# Tuning an antibody Fv against PqqD

The binder covered a surface of pyrroloquinoline quinone biosynthesis protein PqqD made up of hydrophobic strand residues, an acidic loop and the adjoining face of a helix. All structures and binding effects described here were predicted by computation, and none was measured.

Target sequence: MKSKVNFDAAYIPSEDLVCREIEGELIIVPLVAGMGDIEDELFTLNETGRAVWAKLDGKKSLKAVTEELSAEYEAPPDEIKRDVIGLAEELLKRKMIVEASKK

Starting Fv: VH: QVQLVQSGAEVKKPGASVKVSCKASGYTFTNYYINWMRQAPGQGLEWMGWIYAYNGDTTYADKFQGRVTFTLDTSISTAYMELSRLRSDDTAVYYCARRFGLPGMYSVGKLIWGQGTLVTVSS VL: DVVMTQSPLSLPVTLGQPASISCRSSQSFTASDGIYLLHWYLQKPGQSPQLLIYLASFLKSGVPDRFSGSGSGTDFTLKISRVEAEDVGVYYCMQLRGLRATFGQGTKLEIK

Computed backbone of the complex, before any changes:
């Protein structure tokens, strides 16, 4: 059964945004209309979200990102996987990330 | 369409408890914090705390710690606020409001509010 | 405990004239425990509060451009360049510190 993101695919932040760091949180600012502005919301990434974001390099799959985070944090691995997938799905829905490896 | 629909007005005596419901529709319930606020007649807004629909975690404002309890029924996308040991100065309109939040990402400040529930506490 | 102090608490304004509302936080937004998020809400008579301005200066979509927000550190301002009848109500600043919210006392704007 296929999720909204592909766990075996790599993702990378859109080139159509900039990020502003304010004291440990990363505010995502779209450069184009229709990105991340659904329902007039702007979003911030906290320390955990930034850790995921920093690993989205277009080379590592979400599986690899999850494995790296599991080695770095003491949370249960299945919770880390769920959180990575959930975050990636919301970022993809808002066009803040794109799939790097087109098939 | 996103909606938060709260239960109807309540009249209570001092010392009783009240439980206000907040039923959500039009969005993924578990991706949001449900905040609770109140507004006494002629007074400003007062934040009471939140419950996180993702995992049930709660935070209570210091003033309400020990008297308020937030709960969820995720099967019907509903949050509850229960305030105990009511006093006359608990007379207020009580609001629920949602804020987007996942582990790692949250809205910078947009709240979507319910219509409010008047709770009157009188002898 | 963070305290948000608004000034003035009552603001009678003639139609078409400018209005300015101040909000001061007891703690700076540069505090070591993270970013403070400051927002402005309007509660029109008989309605729930609605967001006008977020992150001190970003207008919510659909808010007229006669509204603006500014400030930094502990001091923030909401301005209306030209007050209209629909602008009446109570204006609140709200600070988020992490996920905890604090409201100012409110500024009641009314037409004199």

Numbering is sequential along each chain rather than by an antibody scheme. Each candidate was built on the best design so far, called the baseline, and compared with it.

## 1. Light-chain F58->N

Light-chain F58, in CDR-L2, only grazed target L42. Predicted affinity fell with asparagine, which made no stable target contact, and heavy-chain V108 lost its contact with target T44. The ring may have supported the interface indirectly.

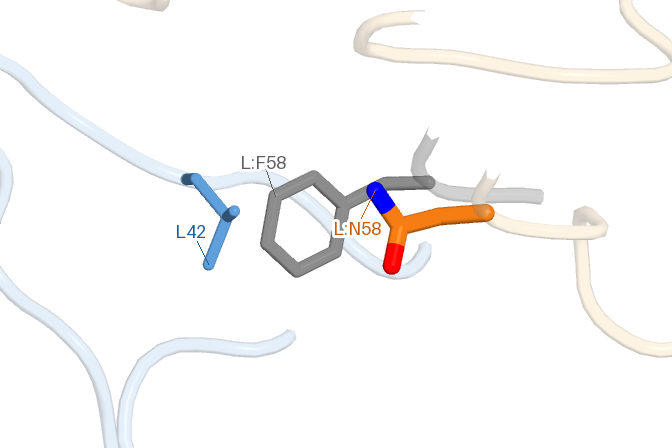
Light-chain F58->N beside target L42, with the old side chain gray, the new one orange and the target blue. Here and below, any dashes link polar atoms that lie close in one sampled model; the discussion ignores those that don't recur across predictions.

## 2. Light-chain G34->T

Light-chain G34, in CDR-L1, had no lasting contact with the target. The calculation disfavored threonine. It made no contact either, so the cause was unclear, though the loop may need glycine's backbone freedom.

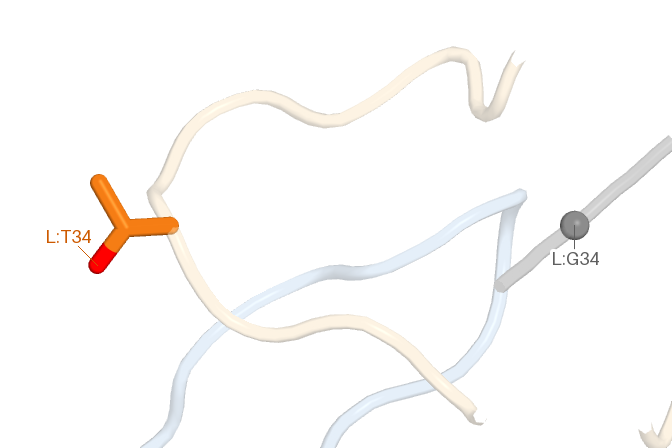
Light-chain G34->T, with the old binder overlaid on the new pose and no target residue near enough to draw.

## 3. Heavy-chain G104->Y + light-chain L55->W

Heavy-chain G104, in CDR-H3, formed a backbone hydrogen bond with target N46, and light-chain L55, in CDR-L2, touched target I27. The pair gave a large predicted loss. Both contacts survived, and the tyrosine also reached target T48, D83, G86 and L87. The added bulk may have caused strain, but neither mutation was tested alone.

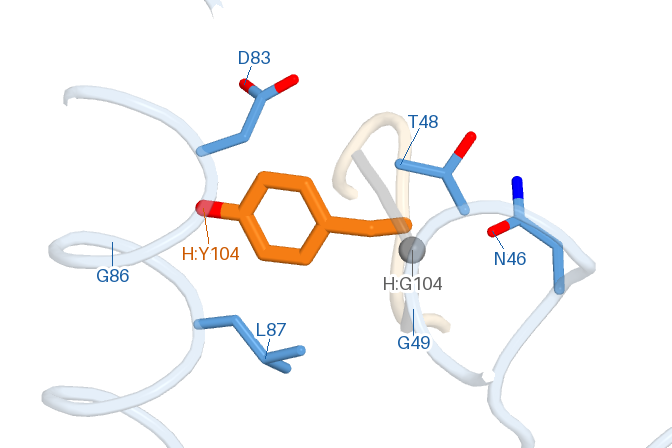
Heavy-chain G104->Y among target N46, T48, D83, G86 and L87.

## 4. Heavy-chain Y106->N

Heavy-chain Y106, in CDR-H3, lay against target E25 and T44, hydrogen-bonding to E25 and to the T44 backbone. Predicted binding was essentially unchanged, and the baseline stayed. Asparagine lost E25 but kept the backbone pairing and added a hydrogen bond with T44, which may have compensated.

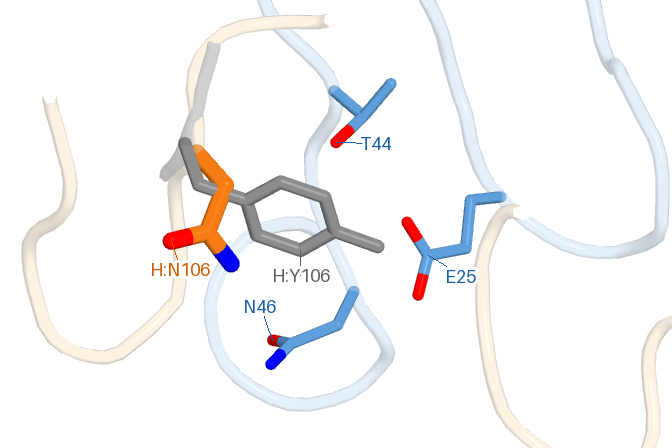
Heavy-chain Y106->N beside target E25, T44 and N46.

## 5. Heavy-chain M105->L + light-chain L55->K

Heavy-chain M105, in CDR-H3, nestled among target F43, L45, L87 and L91, while light-chain L55 met target I27. By the model, this candidate was far less likely to bind, and it could not be placed reliably. Either a branched side chain in the pocket or a charge beside I27 could have been responsible.

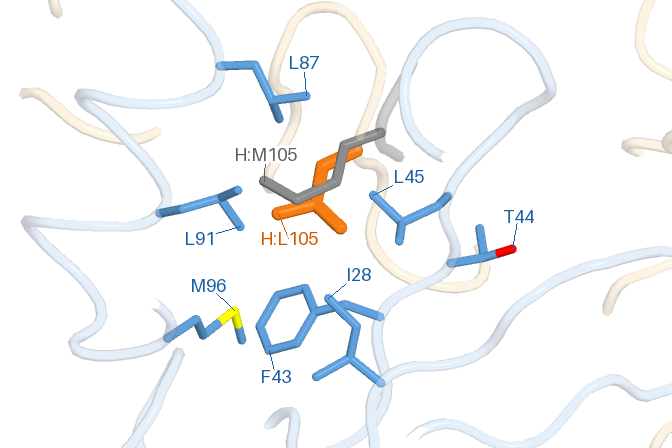
Heavy-chain M105->L among target F43, L45, L87 and L91.

## 6. Light-chain L37->F

Light-chain L37, in CDR-L1, made no consistent target contact. Predicted affinity rose, and the candidate became the baseline. Phenylalanine lay against target I22, E23 and I27, suggesting that its ring covered a largely hydrophobic patch beyond leucine's reach.

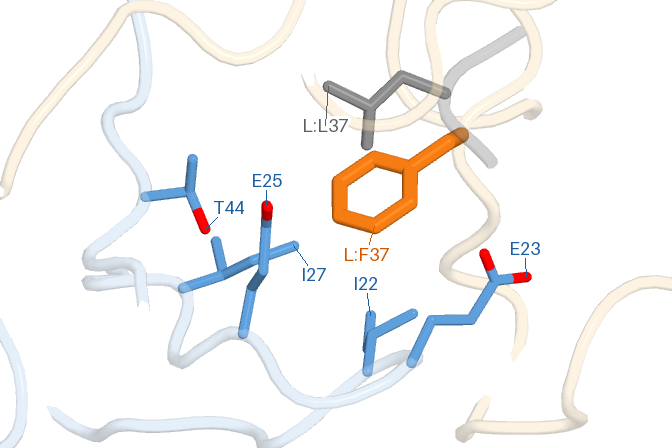
Light-chain L37->F beside target I22, E23 and I27.

## 7. Heavy-chain V108->F + light-chain D33->Y

Heavy-chain V108, in CDR-H3, touched target L42 and F43 and paired with the L42 backbone. Light-chain D33, in CDR-L1, formed a salt bridge with target R20. The calculation strongly disfavored the pair and found no dependable binding mode. Crowding at the strand and removal of the charge were both plausible causes.

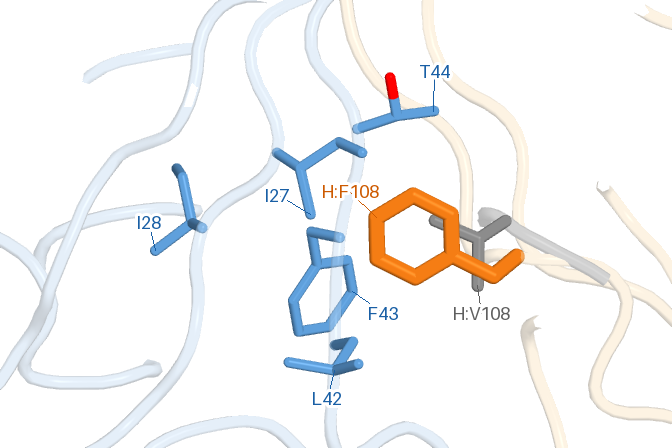
Heavy-chain V108->F near target I27, L42, F43 and T44.

## 8. Heavy-chain V108->I

The same valine, resting against target L42 and F43, was enlarged by one carbon. Predicted binding was reduced. Isoleucine kept the backbone bond and also touched target I27 and T44, so the contacts did not explain the loss. A tight space would be consistent with both substitutions at this position.

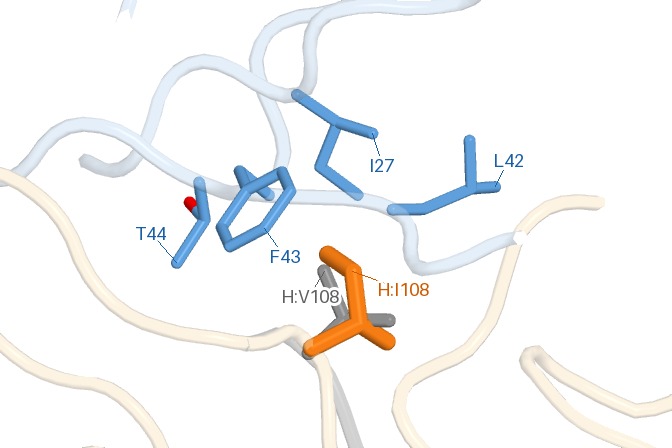
Heavy-chain V108->I near target I27, L42, F43 and T44.

## 9. Heavy-chain Y106->N

This mutation was repeated with light-chain F37 in place. Here the tyrosine hydrogen-bonded to target E25 and the T44 backbone, and also touched N46. Predicted affinity fell sharply. Asparagine bonded to T44 as before, but heavy-chain S107 and K110 lost contact with target E41. The earlier tolerance apparently depended on the surrounding residues.

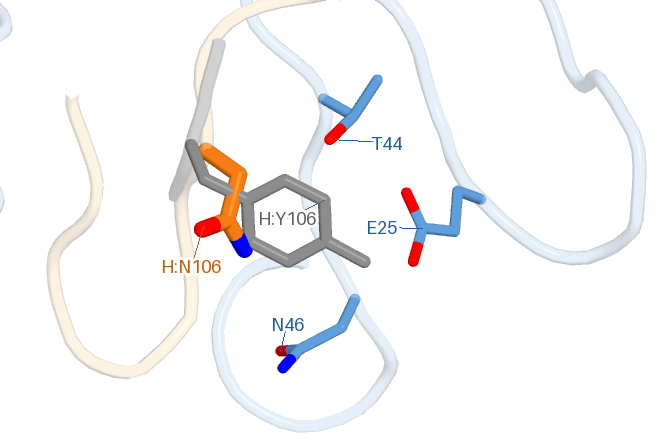
Heavy-chain Y106->N with target E25, T44 and N46.

## 10. Heavy-chain S107->V + light-chain S32->L

Heavy-chain S107, in CDR-H3, hydrogen-bonded to target E41, and light-chain S32, in CDR-L1, touched target I22. A large predicted loss followed, leaving the binder's placement uncertain. Removing the hydroxyl beside E41 may have mattered, although the two effects could not be separated.

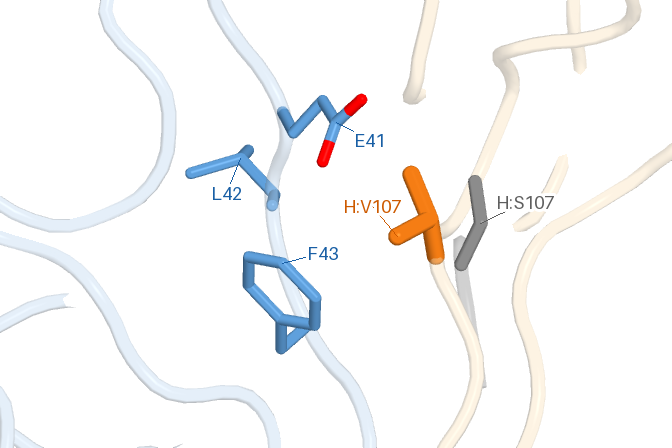
Heavy-chain S107->V beside target E41, L42 and F43.

## 11. Heavy-chain S107->N

The serine bonded to target E41 was next changed alone. The model rated this candidate much less likely to bind and gave no trustworthy complex. Since asparagine is also polar, serine's small size or exact bonding geometry probably mattered.

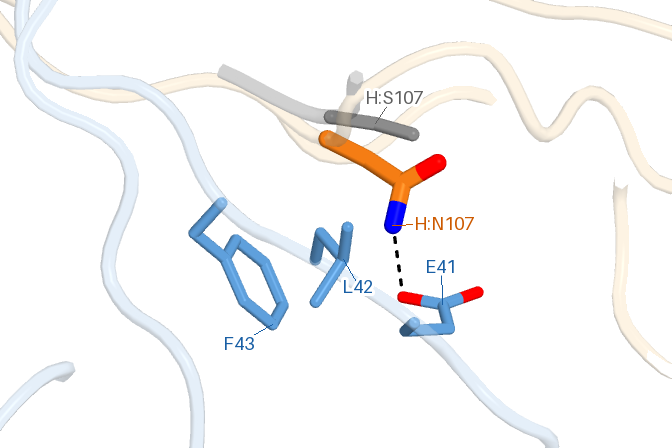
Heavy-chain S107->N beside target E41, L42 and F43.

## 12. Heavy-chain F100->M

Heavy-chain F100, in CDR-H3, bridged target F43 on the strand and E90 and R94 on the helix. Predicted binding was greatly reduced, and no reliable pose emerged. Flexible methionine presumably could not replace the broad, flat ring.

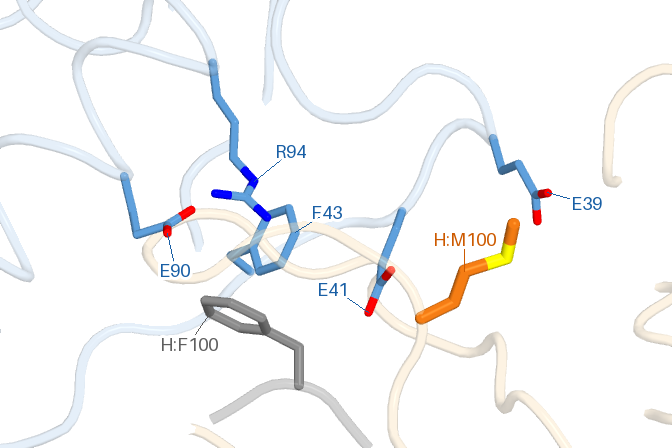
Heavy-chain F100->M overlaid on the earlier design's pose, near target F43, E90 and R94.

## 13. Heavy-chain L102->V + light-chain I35->L

Heavy-chain L102, in CDR-H3, touched target E90, and light-chain I35, in CDR-L1, touched target I22. The pair brought a predicted gain and was carried forward. Valine kept E90, while leucine reached target R20 as well as I22. Heavy-chain M105 and V108 also gained contacts with target E90 and I27, respectively. The overall fit may have tightened, but neither mutation could be credited alone.

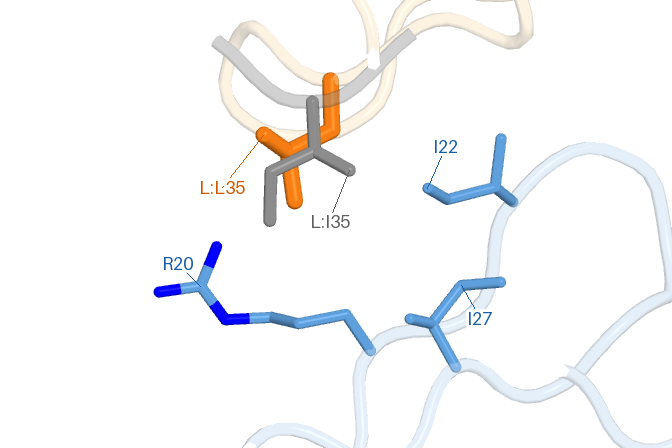
Light-chain I35->L beside target R20, I22 and I27.

## 14. Heavy-chain M105->I

Heavy-chain M105 now contacted target F43, L45, L87, E90 and L91. Isoleucine was strongly disfavored by the calculation, with no convincing bound arrangement. The pocket probably suits a long, unbranched side chain, which would also fit the leucine result in candidate 5.

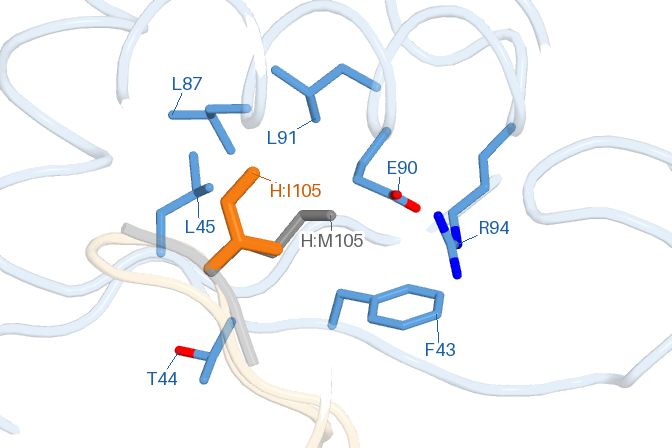
Heavy-chain M105->I overlaid on the earlier design's pose, among target F43, L45, L87 and L91.

## 15. Heavy-chain F100->Y

Heavy-chain F100 still lay against target F43, E90 and R94. Predicted affinity held about level, and the mutation was not kept. Tyrosine preserved these contacts and added a hydrogen bond to E90. Together with the methionine result, this suggested that the ring mattered more than the extra bond.

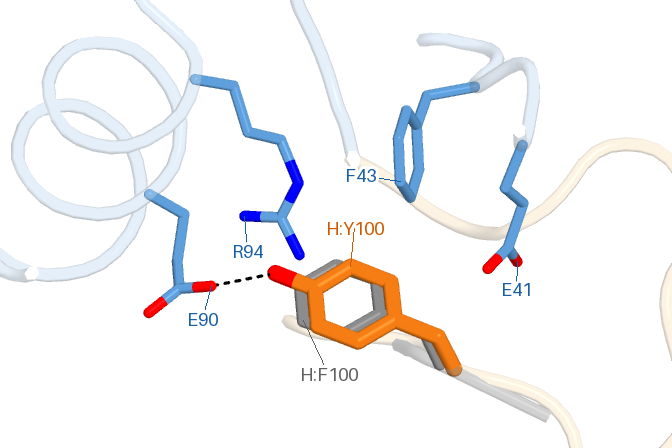
Heavy-chain F100->Y near target F43, E90 and R94.

## 16. Light-chain R97->A

Light-chain R97, in CDR-L3, formed a salt bridge with target E23. Alanine produced a predicted loss. The bridge disappeared, as did the contacts of light-chain T30 with target E23 and the bridge from light-chain D33 to target R20. Arginine may therefore have helped hold CDR-L1 against the target.

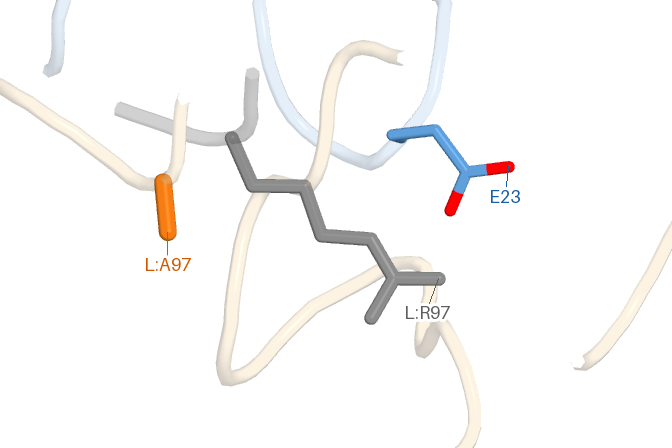
Light-chain R97->A beside target E23.

## 17. Heavy-chain G109->N

Heavy-chain G109, in CDR-H3, had no persistent target contact. Predicted binding improved, and the mutation was kept. Asparagine hydrogen-bonded to the backbone of target D40 and L42, and light-chain S61 gained a bond to D40. These bonds likely extended the binder's hold from the strand into the acidic loop.

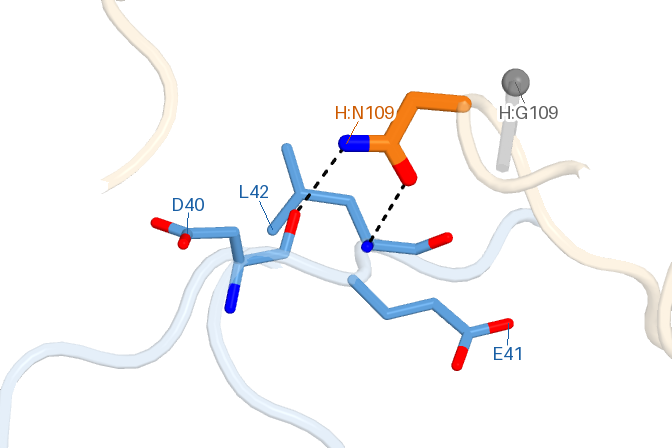
Heavy-chain G109->N beside target D40, E41 and L42.

## The resulting design

Candidate 17 was the best overall, with a large predicted gain over the start. It carried heavy-chain L102->V + G109->N and light-chain I35->L + L37->F.

Final Fv: VH: QVQLVQSGAEVKKPGASVKVSCKASGYTFTNYYINWMRQAPGQGLEWMGWIYAYNGDTTYADKFQGRVTFTLDTSISTAYMELSRLRSDDTAVYYCARRFGVPGMYSVNKLIWGQGTLVTVSS VL: DVVMTQSPLSLPVTLGQPASISCRSSQSFTASDGLYFLHWYLQKPGQSPQLLIYLASFLKSGVPDRFSGSGSGTDFTLKISRVEAEDVGVYYCMQLRGLRATFGQGTKLEIK

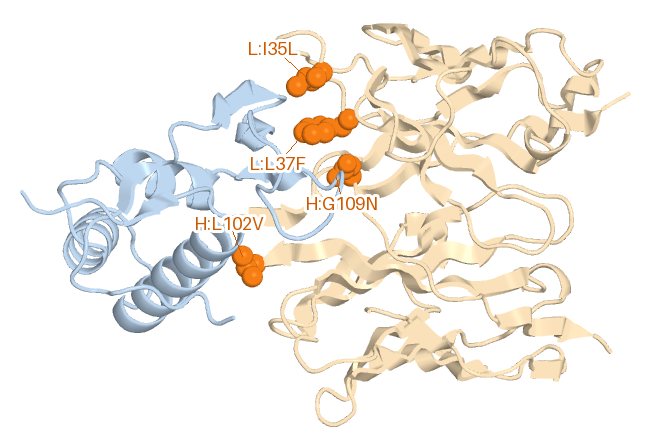
The final complex, with the target pale blue, the binder pale orange and side chains that differ from the start as orange spheres.

## What this target wants

The modelled interface centered on CDR-H3, where heavy-chain G104, Y106 and V108 paired with the backbone of target N46, T44 and L42. In the heavy chain, the predictions favored an aromatic ring at 100, unbranched methionine at 105, tyrosine at 106, small serine at 107, compact valine at 108 and a backbone-binding asparagine at 109.

In the light chain, they favored phenylalanine at 37 over target I22 and I27, arginine at 97 opposite target E23, and keeping G34 and F58. Light-chain L35 and heavy-chain V102 were favored as a pair.

The calculations argued against branching at heavy-chain 105, extra bulk at heavy-chain 107 or 108, and removing the salt bridge to target E23. Additional contacts did not guarantee a predicted gain: both single mutations that were favored created contacts at positions that previously had no stable ones.